Student: The binder covers a surface of helix, strand and loop on the Peptoniphilus acyl-coenzyme A thioesterase PaaI.

The target sequence is: MNKFEELIKARNEKNTYAIFMGIDTTDMREGYAQGEIELRKEHLNPMNSVHGGCIFSLADTIAGSASVSYGYKTATITSSMNFISAAINTNKIIAKAEVVKRGKKTTVVNATVYDDREKIVAIGTFTFFNTDIPFLED

The starting 71-residue minibinder is: SEKAEVKAAKKRFDELMTLQRDKKISEADAQAAAKPVIDKLARLAKDSKNGWMKYAFELVGRRLKRVFGIN

Folding the sequences together gives this model.
Amino acid sequence: MNKFEELIKARNEKNTYAIFMGIDTTDMREGYAQGEIELRKEHLNPMNSVHGGCIFSLADTIAGSASVSYGYKTATITSSMNFISAAINTNKIIAKAEVVKRGKKTTVVNATVYDDREKIVAIGTFTFFNTDIPFLED
Amino acid sequence: SEKAEVKAAKKRFDELMTLQRDKKISEADAQAAAKPVIDKLARLAKDSKNGWMKYAFELVGRRLKRVFGIN
Repeated sequence: MNKFEELIKARNEKNTYAIFMGIDTTDMREGYAQGEIELRKEHLNPMNSVHGGCIFSLADTIAGSASVSYGYKTATITSSMNFISAAINTNKIIAKAEVVKRGKKTTVVNATVYDDREKIVAIGTFTFFNTDIPFLED
Repeated sequence: SEKAEVKAAKKRFDELMTLQRDKKISEADAQAAAKPVIDKLARLAKDSKNGWMKYAFELVGRRLKRVFGIN
């Protein structure tokens, strides 16, 4: 496996909250990540749209994957998110995250969440604290 | 090819999710239909000589189990 395939595997296996939610990172490259949730009834609000907390969790996790694409662990400092459209009648939601700035101490990431018809559901900006701790141990 | 097998499994997965969402298949029948896909993915993962493809088969299998309530 190449470096990014190893990062994807590690992200999906080590993040117990993401595992609980059913979030998987599916693609990574330097400054970019993509991931998704195959939806279950537990992800839905009483109106049968995807819960805003679920949409946020996907966006935060995948923005986090983009932030660690440089090889070091990070932690979320701040976030801002706008919910654009309800996600209904969709089997999954997809997040795409792109690093806007890789600073010395912080990484700023934009994330967009789509339904399975490429409709934008939400947009967000996340700032991560950069650590000096390697994400992969070897 | 192994990539075609992953794509076929994902396509079947999506079909079953749509049927269940649209209430065209019961939860029990969706579970029963998912099981042979899971079993095939487990066999493909066991036999694969490609580390990434082995991981991909395992991932789709876990997703199917999670969505359809199969332990």

Tutor: All structures and outcomes here are computed predictions, untested by experiment. Each design is built on and compared with the best so far, the baseline.

Student: Binder D14 hydrogen-bonds to target N91, Y55 contacts target K9 and N12, and R66 meets target G22, D24 and R40. How does D14N+Y55L+R66Y rate for affinity?

Tutor: Strongly negative, in the prediction. No reliable binding arrangement emerges. Losing the salt bridge to target D24 may matter, but the changes cannot be separated.

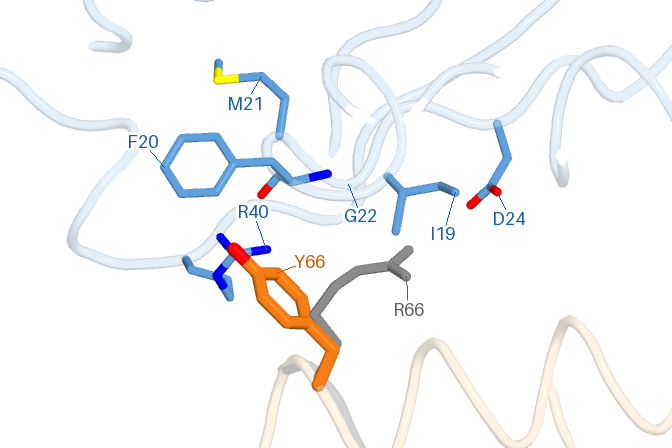
R66Y is overlaid on the baseline pose near target G22, D24 and R40, with the old side chain gray, the new orange and target residues blue. Each close-up shows one of several predicted models, with close polar atoms joined by dashes; the discussion ignores those that don't recur across predictions.

Student: Binder M17 lies against target E38 and N91, while R21 hydrogen-bonds to target N91 and the N89 backbone. Should M17Q+R21V+Y55L bind worse?

Tutor: Yes, it is predicted to be far worse, with its placement uncertain. Valine cannot make arginine's side-chain hydrogen bonds, which is one possible cause.

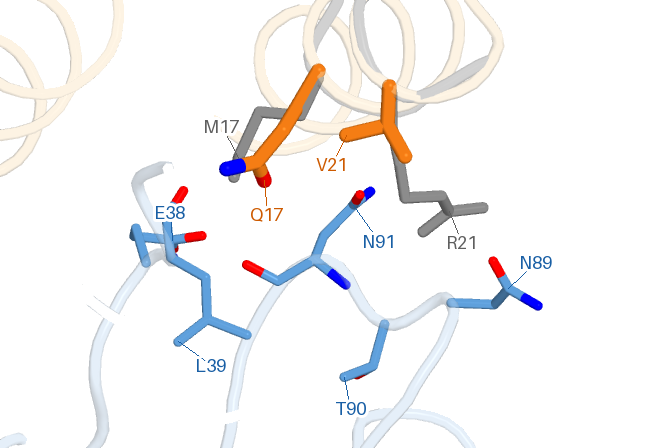
R21V and M17Q are overlaid on the baseline pose near target E38, N89 and N91.

Student: Binder D29, in helix 2, has no stable target contact. Does D29E improve binding?

Tutor: No, predicted binding is on a par. Glutamate finds no lasting partner either, and the baseline stays.

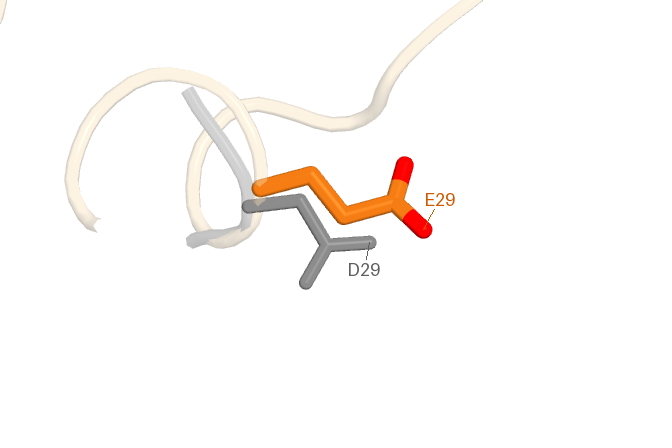
D29E is shown with no target residue nearby.

Student: Binder W52, in helix 3, rests on target M1, E5 and I8. How does W52K rate?

Tutor: Negative, as modelled. Lysine forms a salt bridge with target E5 but loses the other two residues, suggesting that a charge pair cannot replace the broad ring.

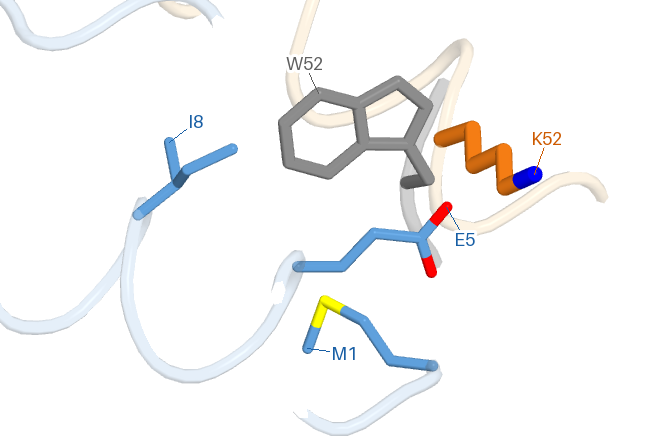
W52K is shown beside target M1, E5 and I8.

Student: Binder R63 forms salt bridges with target D24, E36 and E38. Should changing it with the two arginines already discussed, as R21K+R63E+R66Y, weaken binding?

Tutor: Yes, the predicted loss is large, with no dependable pose. Glutamate facing three acids would plausibly be repelled, though the other changes may contribute.

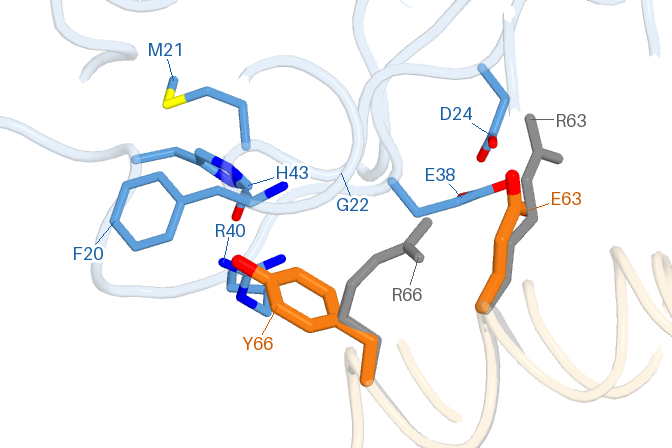
R63E and R66Y are overlaid on the baseline pose near target D24, E38 and R40.

Student: Binder F13 leans on target E38, R21 holds the target's N89 loop, and G51 grazes target M1. Does F13H+R21E+G51R improve binding?

Tutor: No, predicted binding declines sharply. The complex is too uncertain for contacts to explain why.

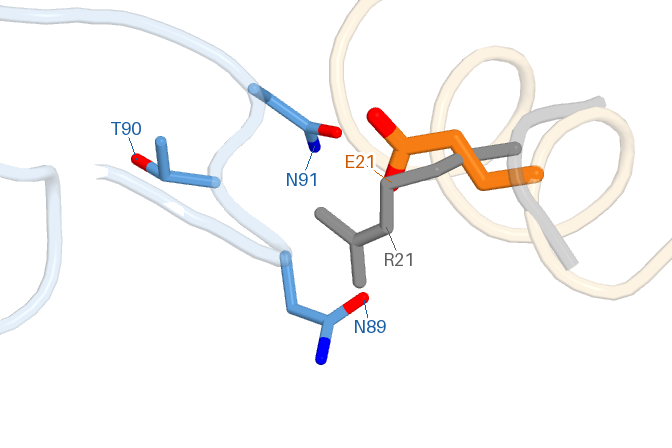
R21E is overlaid on the baseline pose near target N89, T90 and N91.

Student: In binder helix 1, F13 touches target E38, and D14 bonds to target N91 near the like-charged D116. Binder loop residue K23 has no steady partner. How does F13M+D14Y+K23G rate?

Tutor: Positive, by prediction, and it becomes the baseline. M13 keeps the contact with target E38. Y14 packs against and hydrogen-bonds to target E38 and K92, retaining a backbone bond to N91. Binder R66 gains a salt bridge to E38. Tyrosine's reach and neutrality may help, but this design alone cannot assign credit.

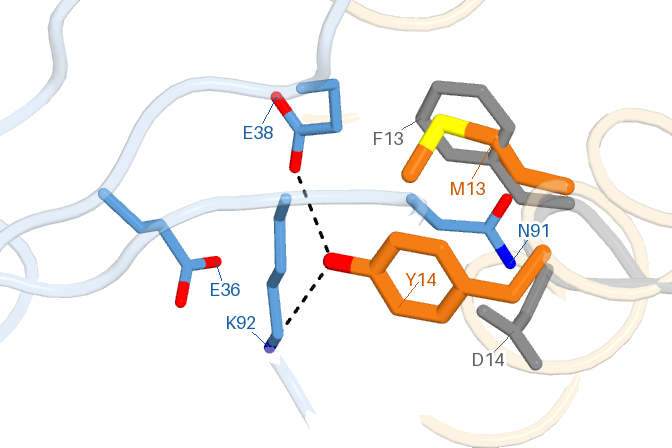
D14Y and F13M are shown with target E36, E38, N91 and K92.

Student: Binder D29 still lacks a target partner. Should D29E bind worse on this baseline?

Tutor: No, it is expected to bind about the same. It again makes no stable contact and is not kept.

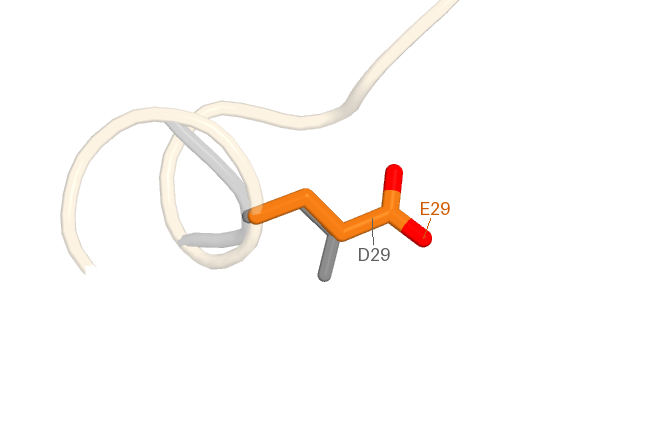
D29E appears with no target residue close enough to draw.

Student: Binder M17 sits against target E38 and N91. Does M17Q alone improve binding?

Tutor: No, computed binding falls steeply. Glutamine hydrogen-bonds to target E38 and the N91 backbone, but binder Y14 loses its bonds to target E38 and K92 and moves toward N91 and D116. The new polar group seems to disrupt a better arrangement next door.

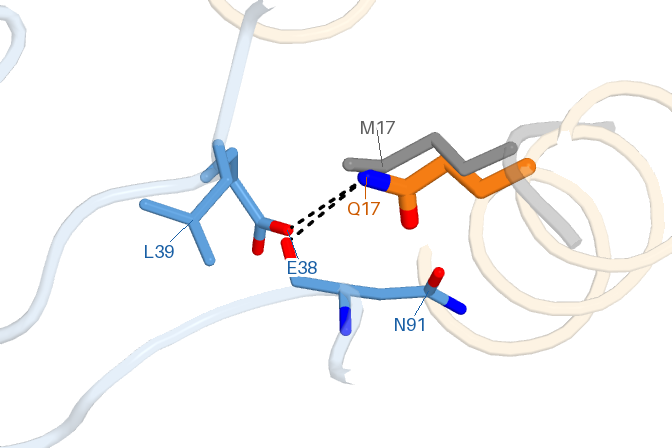
M17Q is shown with target E38, L39 and N91.

Student: Binder L59, in helix 3, presses against target D24. How does L59V rate?

Tutor: Positive in the prediction, so it is carried forward. Valine only brushes D24, and binder K10 gains a salt bridge to target E36. Less hydrophobic bulk beside an acid may be the benefit.

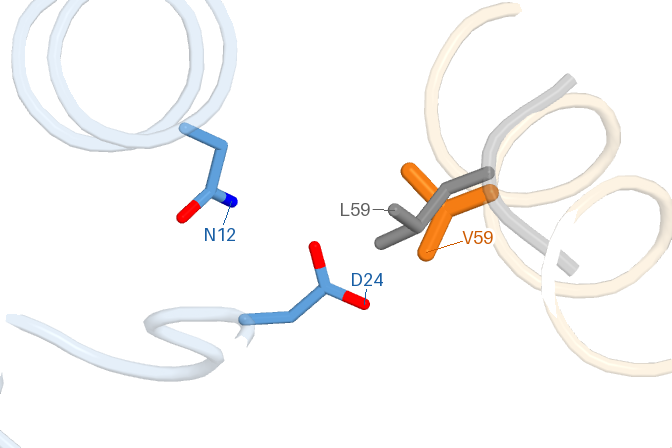
L59V is shown near target N12 and D24.

Student: Binder Y14 engages target E38, K92 and N91. Should the reversal Y14D bind worse?

Tutor: Yes, it is predicted to be worse than the baseline. Aspartate bonds to target N91 but gives up E38 and K92 and sits near the acidic D116. The binder's K10 bridge also goes. This supports a contribution from tyrosine itself.

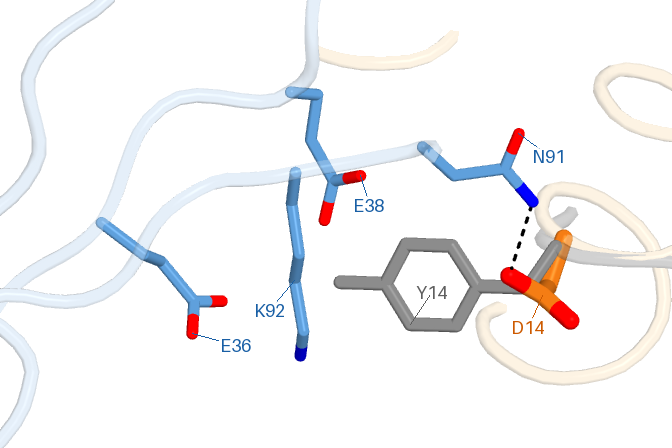
Y14D is shown with target E36, E38, N91 and K92.

Student: In this baseline, binder R66 lies against target G22 and R40, despite R40's like charge. Does R66L improve binding?

Tutor: No, modelled binding declines greatly. Leucine hardly reaches either residue, and binder V67 loses target E38. Arginine's reach apparently outweighs any repulsion.

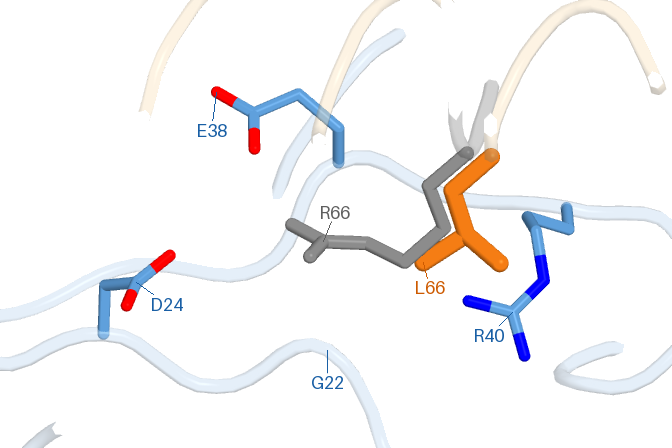
R66L is shown with target G22, D24, E38 and R40.

Student: Binder V67 touches target E38. How does V67L rate?

Tutor: Negative, as computed. Leucine contacts both target E38 and R40, while the binder's K10 bridge disappears. Extra bulk may shift the fit, though the contacts do not settle it.

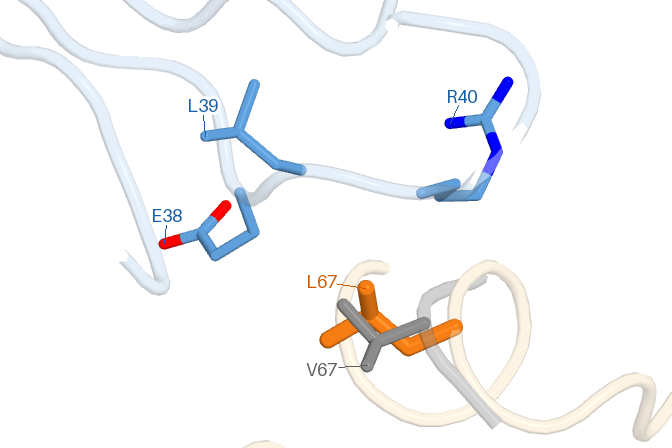
V67L is shown beside target E38, L39 and R40.

Student: Binder W52 still covers target M1, E5 and I8. Should W52V bind worse?

Tutor: Yes, far worse by prediction. Valine holds no steady contact, and binder K10 and R63 lose a bridge and packing, respectively, at target E36. Like lysine, valine probably offers too little surface.

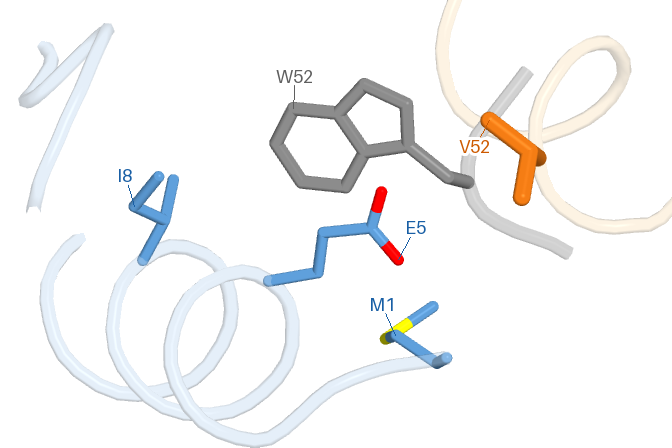
W52V is shown with target M1, E5 and I8.

Student: Binder V59 just grazes target D24. Does V59N improve binding?

Tutor: Yes, predicted binding improves, giving a new baseline. Asparagine hydrogen-bonds to D24. Binder Y14 gains a bond to target E36, and binder R21 and Y55 reach target T90 and E13, respectively, though binder R63 loses some packing. The acid seems to prefer a small polar neighbor to a greasy one.

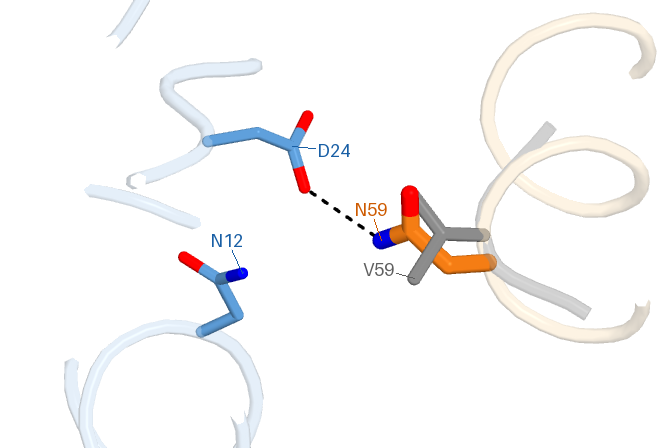
V59N is shown near target N12 and D24.

Student: Binder R21 lies along target N89 and T90 and hydrogen-bonds to N91. How does R21M rate?

Tutor: Strongly negative, as modelled, with no trustworthy placement. Methionine is long but lacks arginine's hydrogen-bond donors, which this loop probably needs.

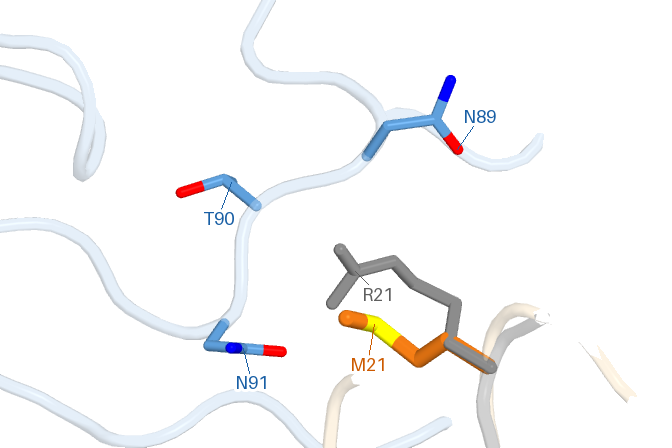
R21M is overlaid on the baseline pose near target N89, T90 and N91.

Student: Which design is best overall?

Tutor: The one carrying F13M+D14Y+K23G+L59N, which has a confidently modelled interface and is predicted to bind far better than the start.

Its sequence is: SEKAEVKAAKKRMYELMTLQRDGKISEADAQAAAKPVIDKLARLAKDSKNGWMKYAFENVGRRLKRVFGIN

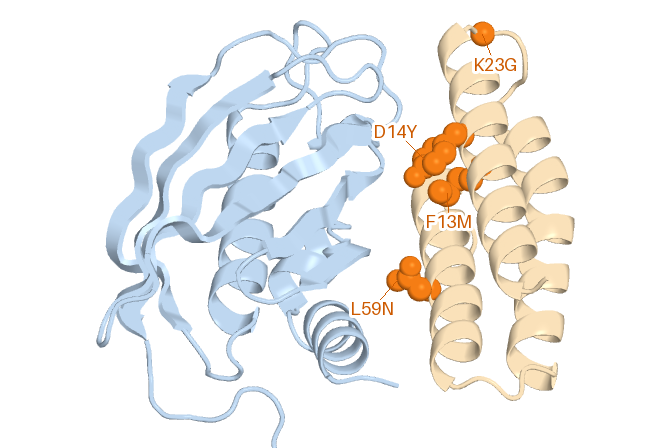
The final complex shows the target pale blue, the binder pale orange and side chains differing from the start as orange spheres.

Student: What does this target want from a binder?

Tutor: The predictions favor an interface carried by binder helices 1 and 3. On helix 1, that means tyrosine at 14 for target E36, E38 and K92, methionine at 17 beside it, and arginine at 21 for the target loop from N89 to N91.

On helix 3, they favor tryptophan at 52 over target M1, E5 and I8, a small hydrogen-bond donor at 59 for target D24, a long arginine at 66 and compact valine at 67. Binder Y55 and R63 also make several contacts, the latter with the target's three acids, though neither is changed alone.

They argue against acids facing acids, losing the ring at 52, hydrophobic replacements at 21 or 66, leucine at 59 or 67, and new hydrogen bonds that cost a neighbor its own.